Side-chain chemistry at a minibinder's interface with Utp24

A surface that sets exposed leucines among arginines and glutamates poses a mixed problem, since a partner must cover hydrocarbon without stranding charges away from water. That was the problem at this site on the 30S processome protein Utp24, from a Thermoprotei archaeon. All structures here were predicted, and each effect on binding was a computational judgment of the modelled interface rather than a measurement.

Target sequence: MTLMGRARYVVLLDTNFLMLPSHERVNVFASVEECLQLRPRFAVLRSTVEELRRIASEGGPKERRAALLGLELVERCGVELVDDSAIPGDSADDKIVEYARGTLRRGDKLVVATNDRELRRRLRELGVPVILYRERDHRVWLDGEV

Starting minibinder, 67 residues: QEEEEEEEEEEERRTRQTMFFYLMLLSILKDQFDDAVKAGDAEEAAMLRKLIIEVKEIIREIARQAQ

Backbone model:
Amino acid sequence: MTLMGRARYVVLLDTNFLMLPSHERVNVFASVEECLQLRPRFAVLRSTVEELRRIASEGGPKERRAALLGLELVERCGVELVDDSAIPGDSADDKIVEYARGTLRRGDKLVVATNDRELRRRLRELGVPVILYRERDHRVWLDGEV
Amino acid sequence: QEEEEEEEEEEERRTRQTMFFYLMLLSILKDQFDDAVKAGDAEEAAMLRKLIIEVKEIIREIARQAQ
Repeated sequence: MTLMGRARYVVLLDTNFLMLPSHERVNVFASVEECLQLRPRFAVLRSTVEELRRIASEGGPKERRAALLGLELVERCGVELVDDSAIPGDSADDKIVEYARGTLRRGDKLVVATNDRELRRRLRELGVPVILYRERDHRVWLDGEV
Repeated sequence: QEEEEEEEEEEERRTRQTMFFYLMLLSILKDQFDDAVKAGDAEEAAMLRKLIIEVKEIIREIARQAQ
């Protein structure tokens, strides 16, 4: 019998984090698991997937390939797709913040993976931990507590 | 000495996990490339070919660093 009563963390990945395997040659899933010392559920918003699709069709060559690889990771690596159609916001970043507010109201466990400075600031103001990638260390770091 | 050996073992594990990750992606991309060729989708096949080349180079770099 698995430990069904223990709530698992969700790690919500932003667009740029999903492009790291191409840009930085890093296994982001293993890096996050090692950083947190637990096996979270990985998730993305539908709006994040839509942003990746736009980059894959409209971006420069390196960005297009990075986005295409990120899309494959979502489809093949057990990343949950969150339907964010009912979540208010004009951008994926806005919807990530509103998703985080909803998660906090429910008391669910959430970490967001992003290197975007403004998104990190908004999430930390809500008390949501943030995972960020540091190029110099070739590793992810946790800002906050889990 | 024991702490240094433990750190080396963890680094080797990270390298193996990263190698497995890219080998899995390479397999997936090759399957998708084959499907695109069969469907006659030359634009998708060309994009997948470039991505396959990129992933192969990543794998080679990992292998070189691990010796």

On the binder's first helix, F21 lay against target N27, F29 and L73, while L25 covered target L69 and L73. Its second helix reached target S22, R25 and R65. Each variant was made from and compared with the current lead, initially this design, and every change refers to the binder.

L48F+E54D+E61Q, on the second helix, was computed to be unfavorable. E54 had hydrogen-bonded to target S22 and paired with R65, while the other two contributed little. The shorter aspartate may have fallen short of those partners, but no reliable pose emerged to confirm it.

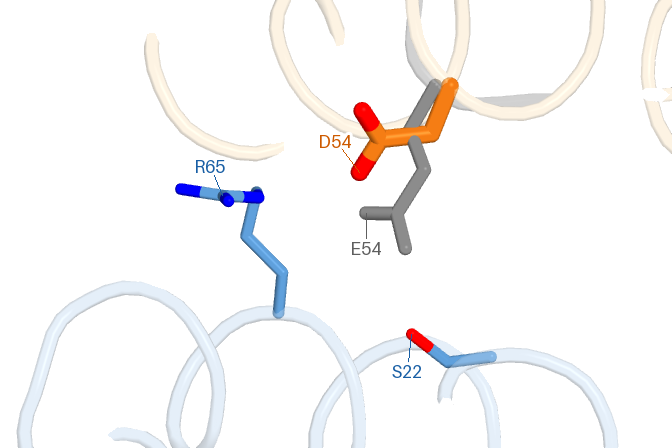
E54D overlaid on the earlier pose near target S22 and R65, with the old side chain gray, the new one orange and target residues blue. Only one of the repeated predictions is pictured each time, with dashes for its possible hydrogen bonds; the text follows the consensus of the predictions, so the two can differ.

M24L+V55L+I58L was also computed to be unfavorable. M24 and V55 had only grazed target C77 and L69, respectively, and I58 had rested on R25. Although all three stayed hydrophobic, the binder could not be placed with confidence, leaving the cause unclear.

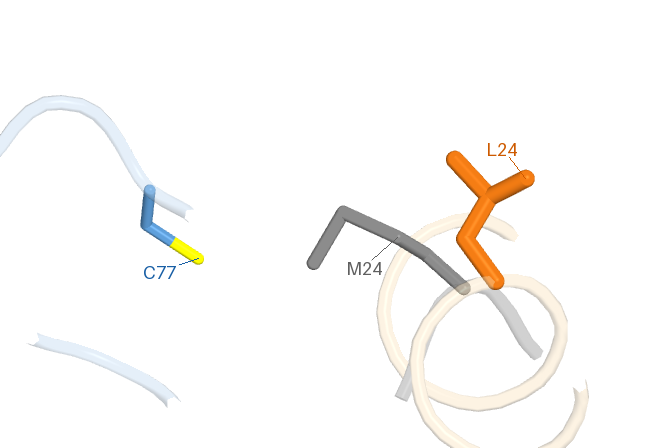
M24L overlaid on the earlier pose beside target C77.

For Y22W+L48F+L51W, the computed effect was unfavorable. Y22 had hydrogen-bonded to the target backbone at P21 and V26, and L51 had fitted against R65, L68 and L69. The larger rings may have crowded the interface, though the resulting pose was too uncertain to tell.

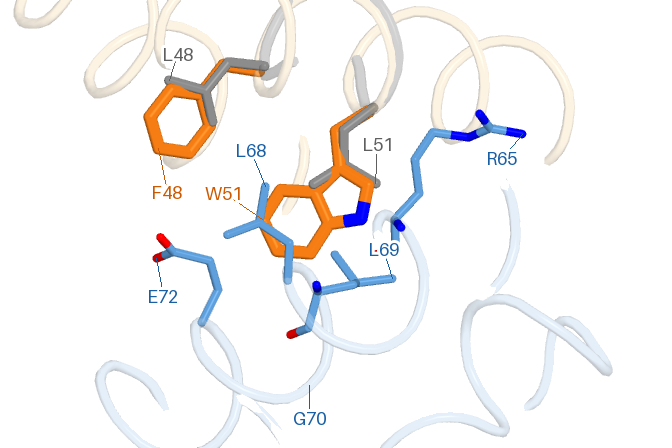
L51W and L48F superimposed on the earlier pose, near target R65, L68, L69 and E72.

E54Q+I58Y was computed to be unfavorable too. It removed the charge that had paired with target R65 and added bulk beside R25. Without a dependable pose, neither change could be singled out.

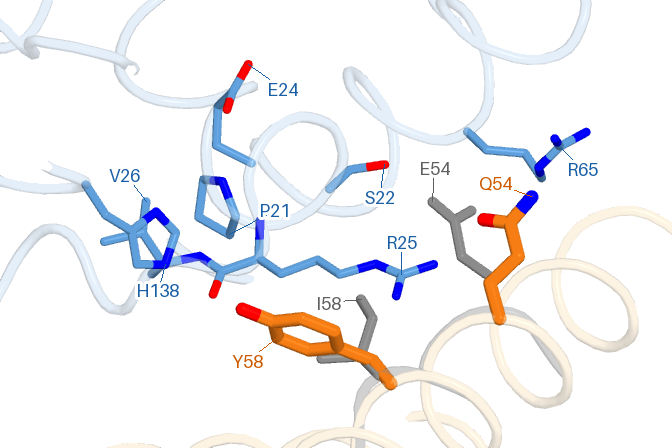
I58Y and E54Q superimposed on the earlier pose, with target residues including S22, R25 and R65.

R14K+K50R+I58F was computed to be about neutral and was set aside. K14 kept the salt bridge to target E34, and F58 touched S22 as well as R25. Possibly offsetting that gain, R50 sat near the like charge of target R64, and binder E11 lost its pairing with target R139.

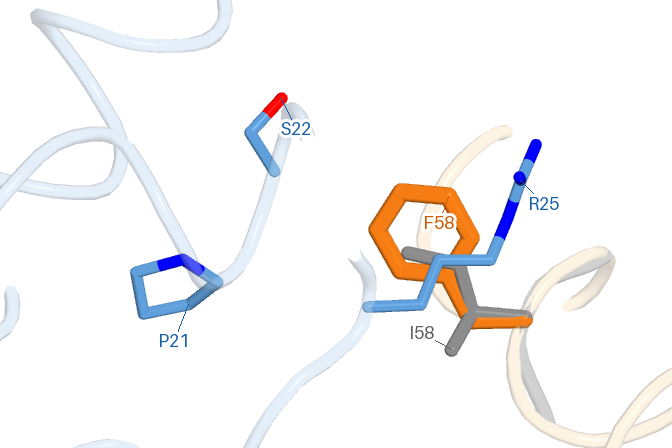
I58F beside target P21, S22 and R25.

M24E+L25I+E54M made little computed difference, so the starting design remained the current lead. M54 traded polar bonds for packing on target R65 and L69, while I25 kept L73 but gave up L69. E24 found no lasting partner.

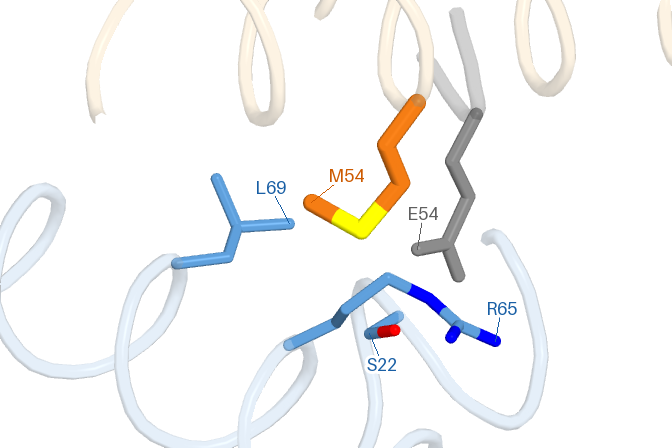
E54M with target S22, R65 and L69.

L25M+M47A+L51D was computed to be strongly favorable and became the current lead. The binder shifted, and position 51 left target R65, L68 and L69 to form a salt bridge with R25. M25 covered target P21 and L69 in place of L69 and L73, A47 let go of L68, and binder Y22 now bonded to the target backbone at R25 and N27. An acid beside R25 plausibly anchored the new arrangement, but the three changes were not separated.

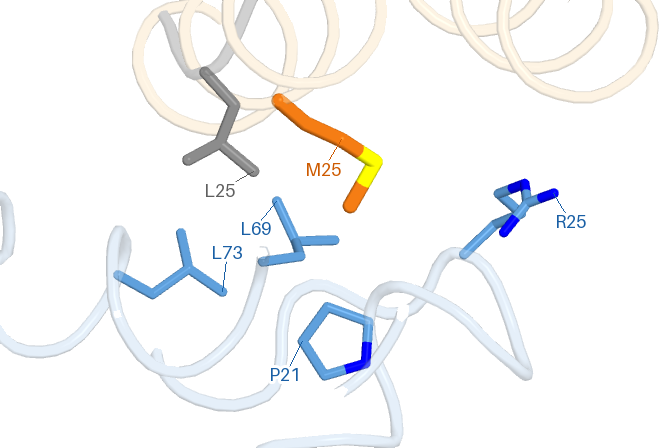
L25M among target P21, R25, L69 and L73.

E44D+D51S+I58M was computed to be roughly neutral and was not kept. D44 preserved a salt bridge to target R65, whereas S51 lost the one to R25. M58 still lay on that arginine, and new packing against it by binder M25 and V55 may have compensated.

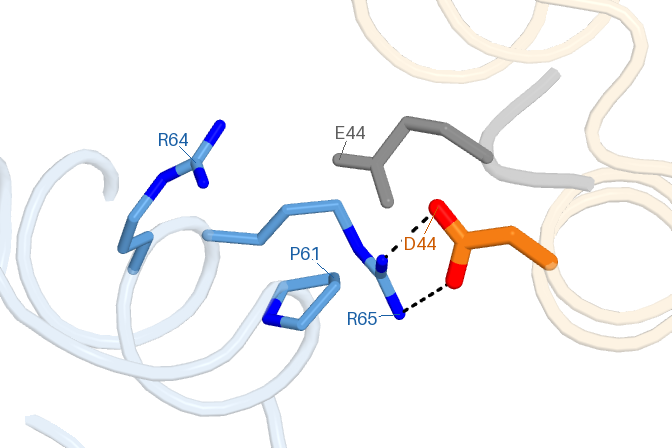
E44D near target P61, R64 and R65.

The computed effect of Q32F+A63K was favorable, and both changes were carried forward. Glutamine had merely brushed the target helix, whereas phenylalanine settled on L68, L69 and E72, although binder M25 lost target P21. Position 63 had no steady contact before or after, so covering the leucines was the likelier explanation, though it was not tested alone.

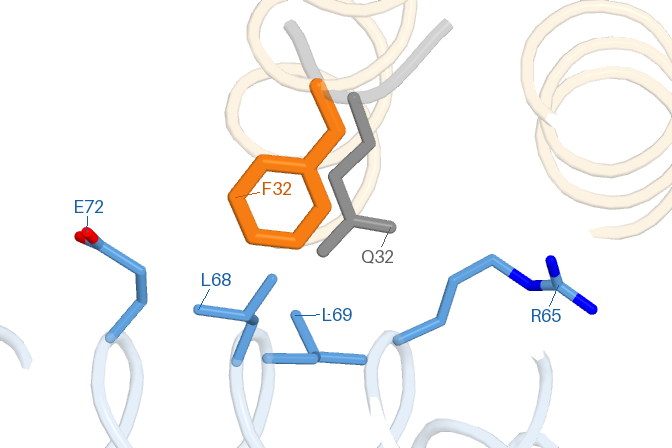
Q32F with target R65, L68, L69 and E72.

I28V+A47V+E54A was computed to be unfavorable. V28 kept target L69 and E72 but no longer reached R76, A54 replaced a salt bridge to R25 with simple packing, and V47 stayed marginal. Binder F32 also slipped off target L69. Lost reach and lost charge could both have mattered.

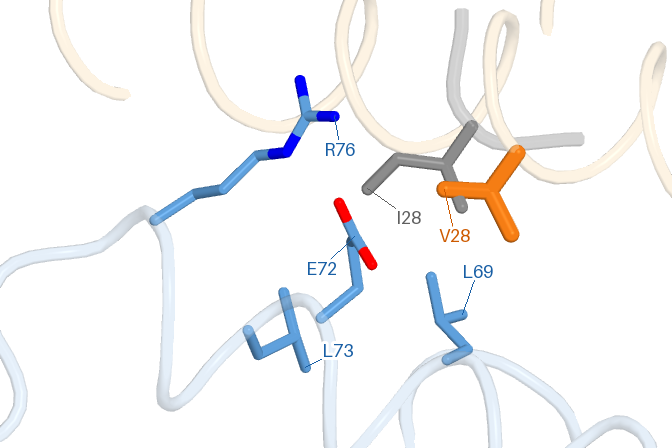
I28V facing target L69, E72, L73 and R76.

With M25F+I28A+D51W, the computed result was strongly unfavorable. A28 gave up nearly all of isoleucine's packing, and W51 spread over target S22, R25 and R65 without a salt bridge. F25 added target P21, but the binder moved and its Y22 lost the backbone hydrogen bonds. Extra aromatic surface apparently could not replace these specific interactions.

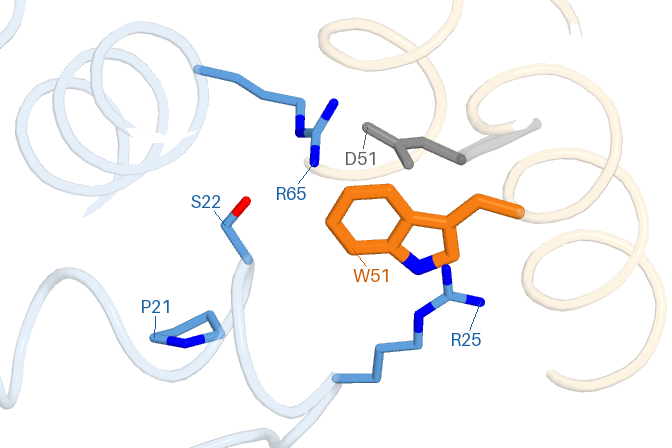
D51W among target P21, S22, R25 and R65.

T18V+D51E was computed to be unfavorable. Valine skimmed target N27 and A30 just as threonine had, while glutamate kept the salt bridge to R25 and added one to R65. The contacts did not explain the result.

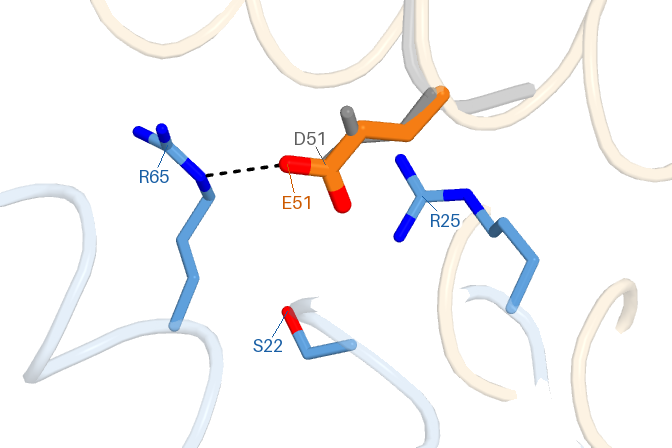
D51E with target S22, R25 and R65.

T18D+Y22F+K30Q was computed to be favorable and took over as the current lead. D18 gained a hydrogen bond to target N27, whose amide can donate to a carboxylate. F22 gave up tyrosine's backbone bonds but packed along the target loop on V26 as well as R25 and N27, while position 30 stayed out of contact. Binder R14 and Q17 also settled on target A30, with R14 pairing with E34. Better seating of the first helix probably helped, though no single change could take the credit.

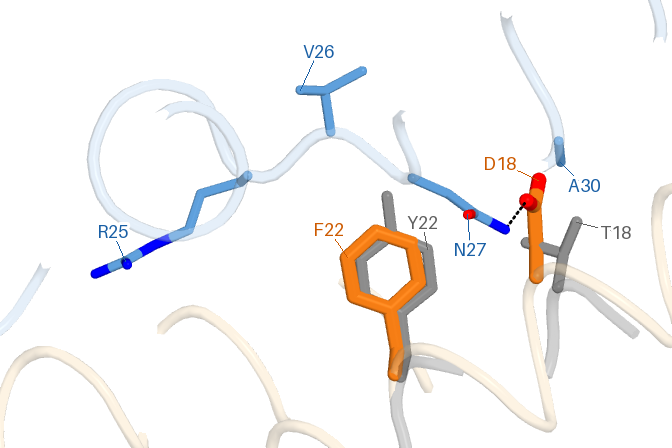
Y22F and T18D alongside target R25, V26, N27 and A30.

For R14G+F22Q, the computed outcome was unfavorable. Glycine removed the contacts with target A30 and E34, and Q22 made a backbone hydrogen bond at R25 but lost the ring's packing. Binder Q17 and D18 lost their hold on target A30 and N27 too. Glycine may have loosened the helix, and a polar bond may have been a poor substitute for the ring.

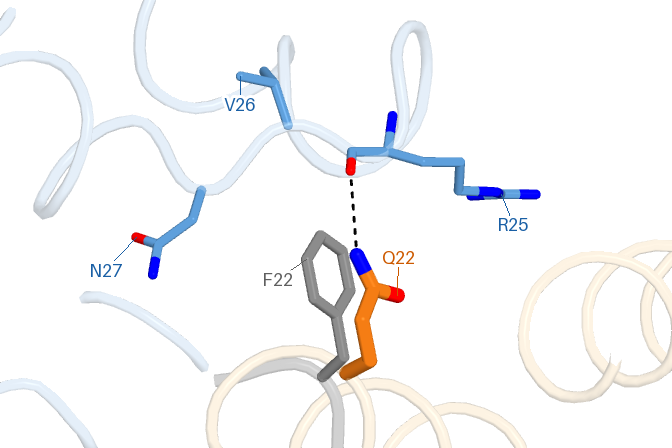
F22Q beside target R25, V26 and N27.

F21S+E44M+L48P was computed to be unfavorable. F21 had nestled among target P21, N27, F29 and L73, while E44 and L48 had held R65. None of the replacements kept a steady contact, and the binder adopted a different pose. Losing the ring, losing the charge and putting proline in a helix were all plausible causes.

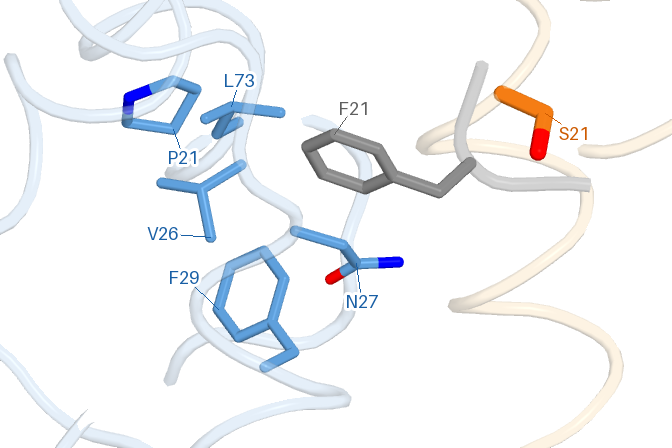
F21S with target P21, V26, N27, F29 and L73.

The computed effect of F32V+D51Y+V55I was unfavorable. Valine no longer reached target L68, L69 or E72. Y51 hydrogen-bonded to target S22 but sacrificed the salt bridges that D51 by then made to both R25 and R65, while I55 remained peripheral. Binder D31 also parted from target R76, and binder I58 from target R25.

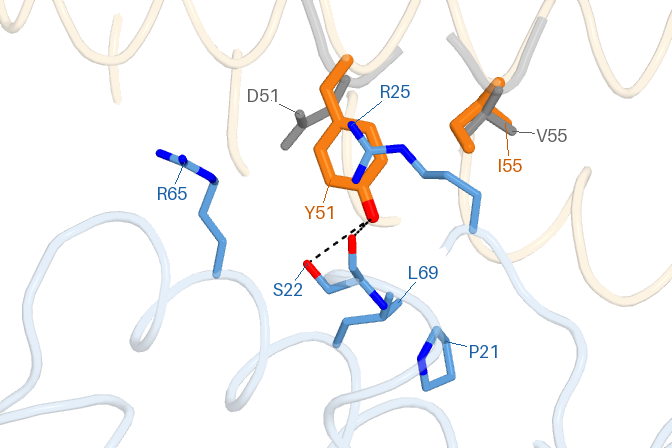
D51Y and V55I near target S22, R25, R65 and L69.

F32Y+D51S was computed to be strongly unfavorable. Y32 bonded to the backbone of target L68 and kept its packing there, but left L69 and E72. S51 offered R25 only a hydrogen bond, and the contacts with target A30 and the salt bridge to R76 disappeared. Since D51S had been tolerated in different company, suspicion fell on the added hydroxyl at 32, or on the combination.

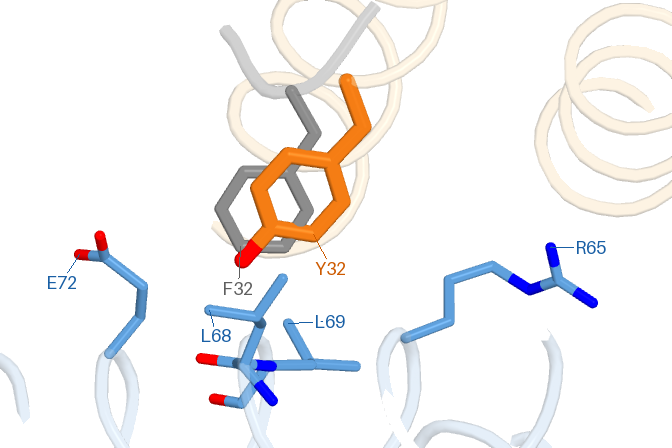
F32Y against target R65, L68, L69 and E72.

The best design therefore combined L25M+M47A+L51D, Q32F+A63K and T18D+Y22F+K30Q. Its interface was confidently predicted and was computed to be far more favorable than that of the start.

Final sequence: QEEEEEEEEEEERRTRQDMFFFLMMLSILQDFFDDAVKAGDAEEAAALRKDIIEVKEIIREIKRQAQ

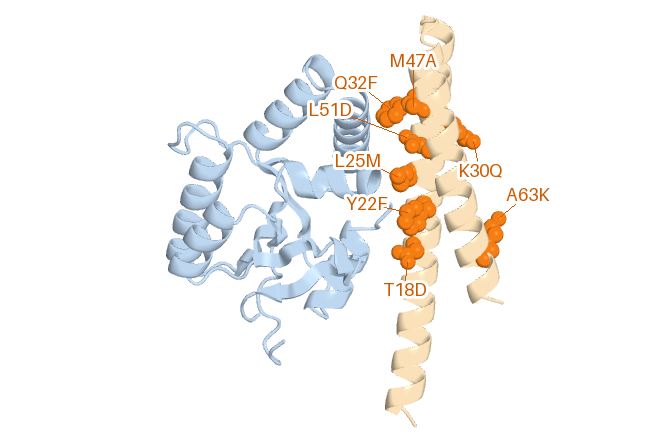
The final complex, with the target pale blue, the binder pale orange and side chains that differ from the start as orange spheres.

Overall, the predictions favored a hydrophobic stripe along the binder's first helix: phenylalanine at 21 against target F29 and L73, another at 22 along the R25 to N27 loop, methionine at 25 and isoleucine at 28 over L69, and phenylalanine at 32 across L68, L69 and E72. Polar partners bordered it, with binder R14, D18 and D31 meeting target E34, N27 and R76, respectively. On the second helix they favored acids at 44, 51 and 54 facing target R25 and R65. Aspartate was the preferred residue at 51, although serine was tolerated once.

The predictions disfavored variants that shrank the side chains at 21, 28 or 32, added a hydroxyl at 32, put glutamate or a large aromatic at 51, or introduced glycine or proline into the helices. Each of these changes came with others, so the cautions applied most firmly to the combinations tried.